The target is neuronal calcium sensor 1-like, from Ciona.

Target sequence: MGNQESTQSLSEHEIARLSAETNFTPAEVAQWYKGFKRDCPSGKFTMARFQAIAEGFFPAGDAENFTKFIFNGMDLEEDASLNFESFIKVTSLLARGTKEEKLKWAFHVRDIDHTGFITKEKMQLVEDSVFSMIANHVPLPDDENTAEKRTEKLYNLIEKDQDGKVTVDQFKVGLNQDRDIVNALSLHDTVQ

Starting binder: DDDDDDDKELFINVAEFILSKMEKAEKNSKNGGIARFMKSFFEEEVDEALDEVDDDDDDDDDDELFILISLFILDAFWFLIVVKLISN

A model of the two together, with the target as the first chain:
């Protein structure tokens, strides 16, 4: 007997909890849920659905890898889908999260095999996935602005471990734009 | 120098594409309040990024723009797809 078939609505208790855990009011949470349930009646936002929407915007593109990497940065169900709680929390984080929270999310998207480290190769795969998705639908600069060049520049901005791996802390420090106080103090811990 | 101009052009082209699509989704949306919120948020992110770039020829400013573009692109496409999802 399936309890799912007759009853699943978002309770007032769940709405209040999700409002408290996000930057959305209870009314906004309810409105988000109404839209989510209409388009995801199973309660699951699947990678196939995300990819189909993306390829609707970019018919000549291939959004498969972009979809995989974006979902990889999230708390997924066993079938690699998002439930409503995960969906609204990531949307709240990206809309109103702190710079540090957004950098942590950007790290997790790039940590595609969940090792806790980013390599230059992983960075490039994520950049490649964006270029594969947008294809010729967004005017691009000349051929000198490629995923490889962008990856090289980003990777060179970040202090790395001895084997070329990047931790979440190194990623956040290297990409944090508020460096003036550190530079003014001029302390070199790495020369020891 | 040429690489920095290419990065700015890519950012502007992506941002203009996404804003155009969000505007259409907002006008056609049954969830207009949420669509308007997401568009307004995205517009603020774009304006903030462009304001930080237009100041000086400081090398730190060039790196700052590149970092914002690299992080911003992922956020922007999430928002675009989510707005389309809820705008049916």
């Amino acid at each position: 007997m399936g309890n799912q078939e007759s009853t699943q609505s978002l309770s007032e208790h769940e709405i209040a909890r999700l409002s408290a855990e996000t930057n959305f009011t209870p009314a906004e949470v309810a409105q988000w849920y109404k839209g989510f349930k209409r388009d995801c009646p199973s309660g699951k936002f699947t990678m196939a659905r995300f990819q189909a929407i993306a390829e609707g915007f970019f018919p000549a593109g291939d959004a498969e890898n972009f979809t995989k990497f974006i979902f990889n940065g999230m708390d997924l169900e066993e079938d690699a889908s998002l439930n409503f709680e995960s969906f609204i929390k990531v949307t709240s984080l990206l809309a109103r999260g702190t710079k540090e929270e957004k950098l942590k999310w950007a790290f997790h998207v790039r940590d595609i095999d969940h090792t806790g480290f980013i390599t230059k190769e992983k960075m490039q795969l994520v950049e490649d996935s964006v270029f594969s998705m947008i294809a010729n639908h967004v005017p691009l600069p000349d051929d000198e602005n490629t995923a490889e060049k962008r990856t090289e520049k980003l990777y060179n901005l970040i202090e790395k471990d001895q084997d070329g791996k990047v931790t979440v802390d190194q990623f956040k420090v290297g990409l944090n734009q508020d460096r003036d106080i550190v530079n003014a103090l001029s302390l070199h811990d790495t020369v020891q | 120098d040429d690489d920095d101009d290419d990065d700015k052009e890519l950012f502007i082209n992506v941002a203009e594409f996404i804003l155009s699509k969000m505007e259409k989704a907002e006008k056609n949306s049954k969830n207009g309040g949420i669509a308007r919120f997401m568009k307004s948020f995205f517009e603020e992110e774009v304006d903030e990024a462009l304001d930080e770039v237009d100041d000086d020829d400081d090398d730190d400013d060039d790196d700052e723009l590149f970092i914002l573009i690299s992080l911003f692109i992922l956020d922007a496409f999430w928002f675009l797809i989510v707005v389309k999802l809820i705008s049916n």

All structures and binding effects here come from computation, and none has been measured in a lab.

The first mutant, I67Y, is predicted to weaken binding. In the binder's third helix, I67 rests against target L157 and L175, whereas the tyrosine version cannot be docked with confidence. A larger, more polar side chain may suit these leucines poorly. The starting design remains the incumbent.

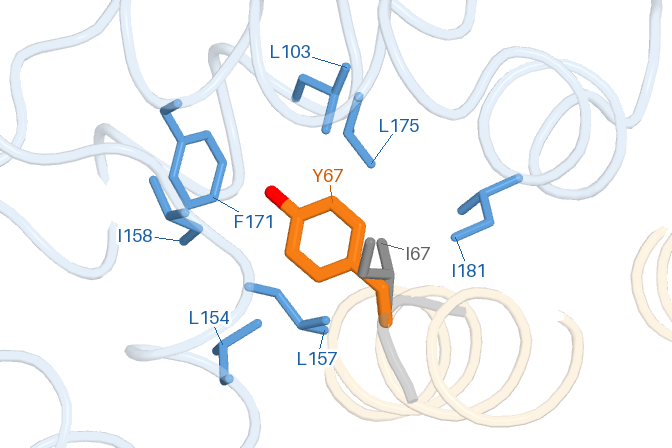
I67Y near target L157 and L175, with the old side chain in gray, the new one in orange and target residues in blue. In every panel, a dashed line is a polar contact in that particular model; the description keeps to bonds found in a majority of the models.

S70D, in the same helix, is predicted to strengthen binding. The serine hydrogen-bonds to target R150, while the aspartate forms salt bridges with both R150 and R110. Pairing with the arginines apparently outweighs the repulsion from nearby target E127. This mutant becomes the incumbent.

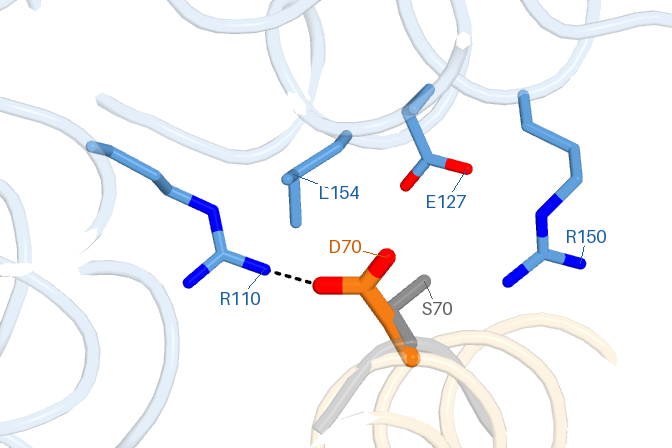
S70D with target R110, E127 and R150.

With L80F, binding is predicted to weaken sharply. Binder L80 lies against target F57, and phenylalanine leaves the placement of the binder uncertain. An aromatic neighbor might seem inviting, but there may be too little room for another rigid ring. Leucine stays.

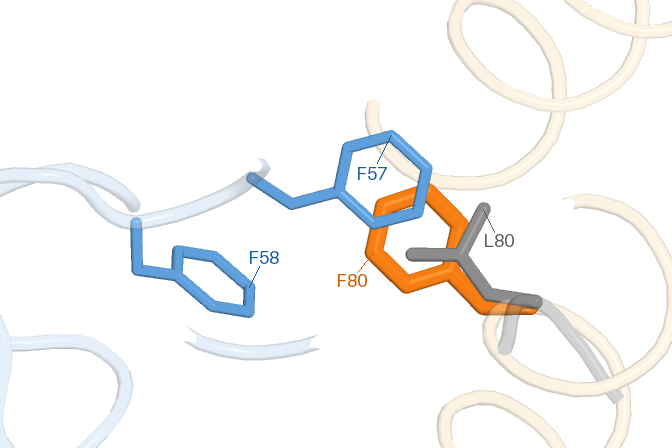
L80F beside target F57 and F58.

F77W is predicted to be very harmful. Binder F77 sits in a hydrophobic cluster of target F58, F66, M133 and I134. No reliable binding arrangement emerges with tryptophan, so overfilling of this pocket is only a plausible guess. The edit is dropped.

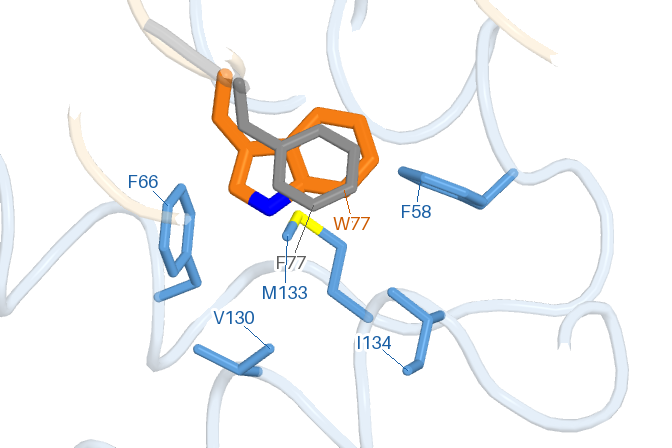
F77W among target F58, F66, M133 and I134.

E52D, in the binder's second helix, is predicted to weaken binding greatly and is discarded. E52 has no lasting contact with the target, and the mutant yields no trustworthy complex, so the contacts offer no explanation. Aspartate is less helix-friendly than glutamate, which could affect the binder's own fold.

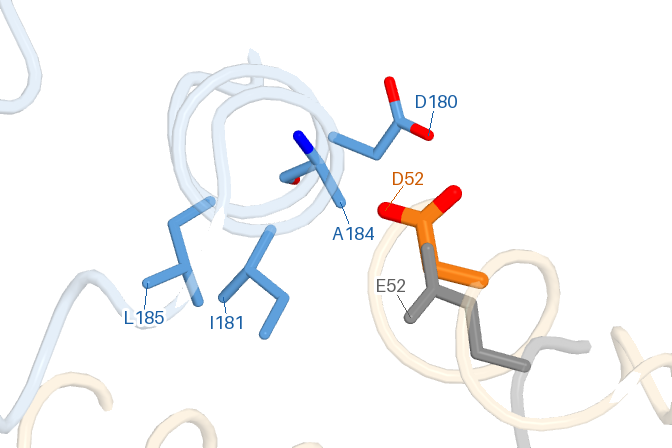
E52D with target D180, I181, A184 and L185.

I34F, also in the second helix, is predicted to be harmless but no real help. Either side chain meets target E28, Q31 and W32, so the ring finds no new partner. Elsewhere, binder F79 reaches target T91 and binder L85 makes a backbone hydrogen bond to target R38, without evident benefit. The incumbent keeps I34.

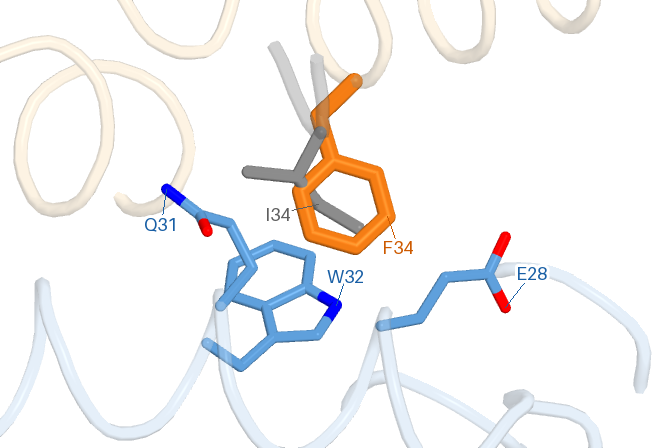
I34F against target E28, Q31 and W32.

Together, F77M and K84R are predicted to leave binding about the same. Binder M77 retains target F58, F66 and M133 and trades I134 for A54, perhaps because a flexible hydrophobic chain can adapt to the pocket. Binder R84 lies along target I53 and F57 just as lysine did. Other contacts shuffle, and binder D70 loses its salt bridge to target R150. The edits could be offsetting each other, and neither is kept.

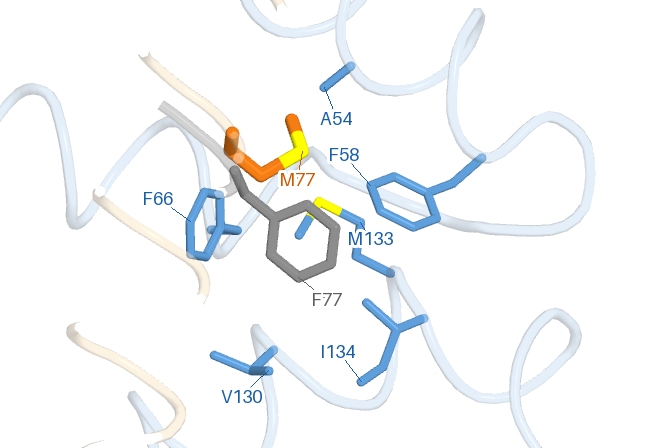
F77M with target A54, F58, F66, M133 and I134.

The pair I86F and N88D, at the binder's C-terminal end, is predicted to strengthen binding greatly. Binder I86 touches target W32 and G35, and phenylalanine extends that to F36 and F87, though the backbone hydrogen bond to target R38 goes. Binder N88 hydrogen-bonds to target R38 and D39, whereas aspartate only grazes D39. Binder M38, F41 and L74 also pick up target T91, R96 and A106, respectively.

Better filling of an aromatic patch is an appealing explanation, but neither edit is tested alone, so the credit belongs to the pair. Both join S70D in the new incumbent.

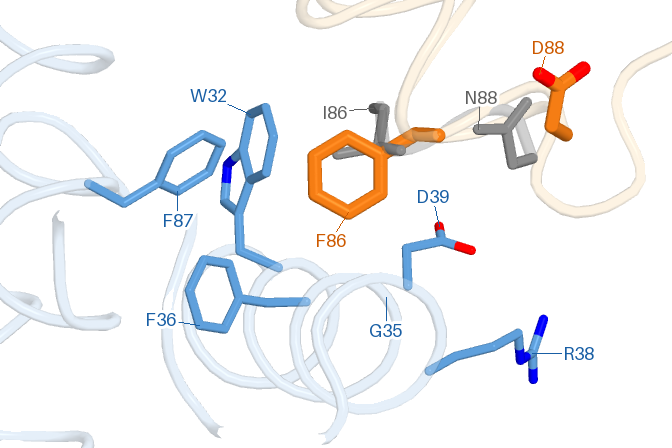
I86F and N88D with target W32, F36, R38, D39 and F87.

F17Y, in the binder's first helix, is predicted to be very harmful. The ring stays against target F58, H137 and V138 and gains a hydrogen bond to the backbone of target F57. However, binder M38, F66 and L74 lose their contacts with target T91, L157 and A106, respectively. Accommodating the hydroxyl may cost more than the new bond returns. F17 is retained.

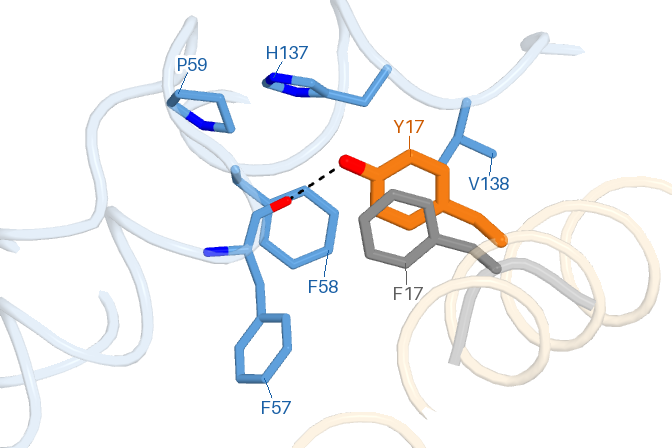
F17Y near target F57, F58, H137 and V138.

Combining F37Y with E45Q is predicted to weaken binding severely. Both sit in the second helix. Binder position 37 goes from packing against target E28 to hydrogen-bonding with it, and position 45, with no persistent partner in the incumbent, now bonds to the backbone of target L94. Binder L74 loses target A106. These changes do not explain so large a drop or single out either edit, and the incumbent stands.

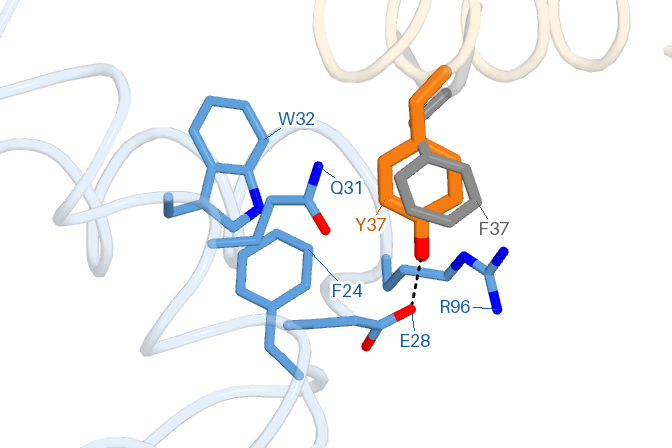
F37Y with target F24, E28, Q31 and W32.

I34F returns, now on the incumbent carrying F86 and D88, and is predicted to be strongly harmful. The ring keeps target Q31 and W32 and adds E28. Meanwhile binder F86 loses target F36, binder W78 swaps target F45 for I70, and binder D3 and D6 come near the like-charged target E144. Since binder positions 34 and 86 both lean on target W32, rings at both may compete, which would fit the earlier neutral result. Isoleucine stays.

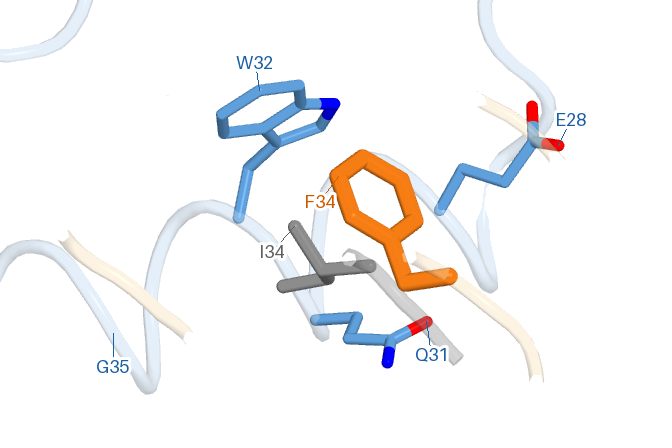
I34F beside target E28, Q31, W32 and G35.

For L74F with F77V, the prediction is much weaker binding. In the third helix, binder L74 contacts target I70, W105 and A106. Phenylalanine gives up A106 but reaches target F66, V109, V126 and V130. The smaller binder V77 lets go of target F58 and I134, possibly leaving its pocket underfilled, and binder D7 and L10 lose target R150. Either edit could be responsible, and both are dropped.

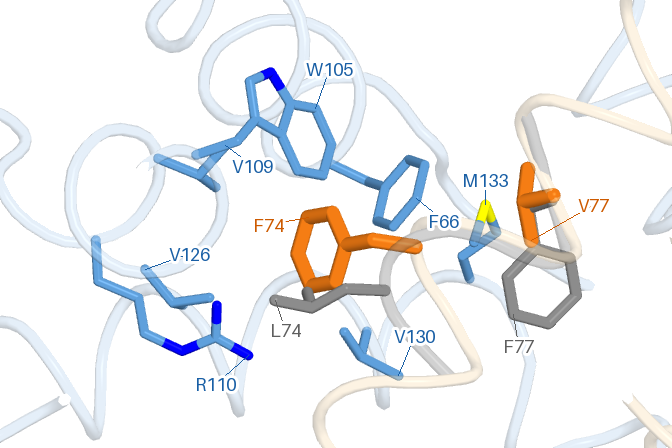
L74F and F77V among target F66, W105, V109, V130 and M133.

F41M with L74F is likewise predicted to weaken binding greatly. Binder M41 touches target A95 and R96, as the phenylalanine did, and binder F74 again trades target A106 for the wider hydrophobic patch. Touching more residues need not mean fitting better, although losing the ring at 41 could also matter. The incumbent is unchanged.

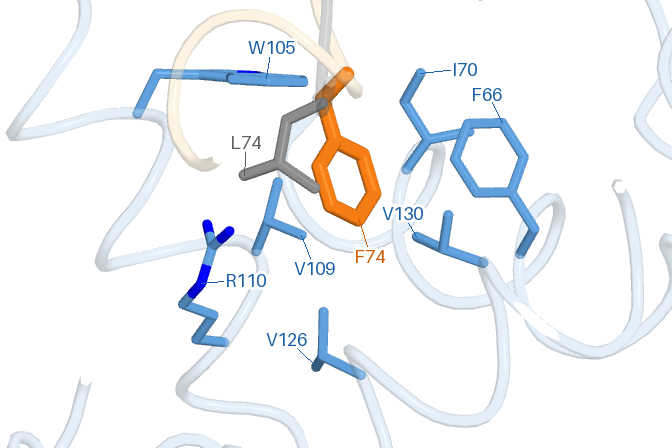
L74F with target F66, I70, W105, V109, V126 and V130.

I34F plus I67V is predicted to be harmful. Binder position 34 keeps target Q31 and W32, while the shorter V67 holds on to target L175 but loses L157 and Q177. Binder F66 also comes away from target L157. Valine may be too small here, but the drop is milder than with I34F alone, so it cannot be pinned on I67V. Neither edit carries forward.

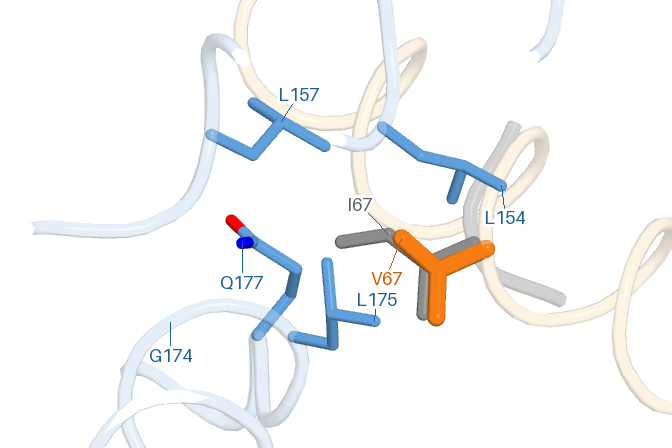
I67V near target L157, L175 and Q177.

Pairing F66E with L74F is predicted to be very harmful. Binder F66 lies across target R150, K153, L154 and L157. Glutamate forms salt bridges with R150 and K153, but abandons the leucines and approaches the like-charged target E144. Binder F74 makes the same contacts as in its other mutants, the binder shifts on the target, and binder D7 loses its salt bridge to target R150. L74F is a suspect shared by several poor mutants, but it is never tested alone. This pair is rejected.

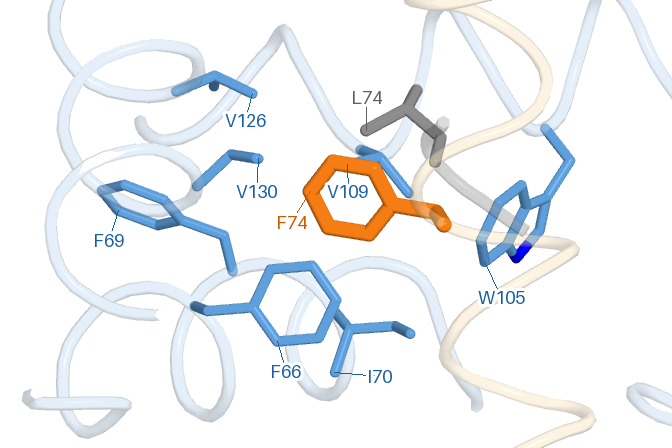
L74F with target F66, F69, I70, W105 and V130.

The best design overall carries S70D, I86F and N88D. It is predicted to bind much more strongly than the start, with a confidently modelled interface.

Final binder: DDDDDDDKELFINVAEFILSKMEKAEKNSKNGGIARFMKSFFEEEVDEALDEVDDDDDDDDDDELFILIDLFILDAFWFLIVVKLFSD

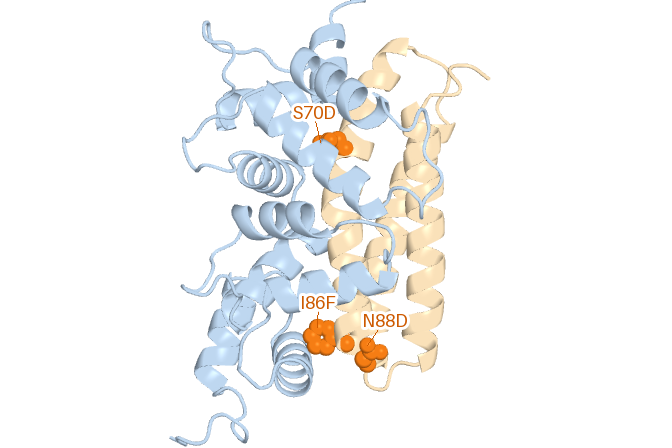
The final complex, with the target in pale blue, the binder in pale orange and the side chains that differ from the start as orange spheres.

For this target, the predictions favor a hydrophobic third helix with carefully sized side chains. Binder I67, L74, F77 and L80 hold up against the alternatives tried, with methionine tolerated at 77 alongside K84R. Binder W78, I81, V82 and L85 also carry the modelled interface, although they are never varied. The favored charge change is aspartate at 70, between target R110 and R150, and the largest predicted gain comes from F86, among the target's aromatics, together with D88. On the flanking helices, the predictions support keeping F17 and I34.

They argue against bulkier rings at binder positions 67, 77 and 80, phenylalanine at 34 once F86 and D88 are present, aspartate at 52 and, less certainly, phenylalanine at 74. They also discourage replacing binder F17, F37 or F66 to gain a hydrogen bond or salt bridge, though only F17Y is tested on its own.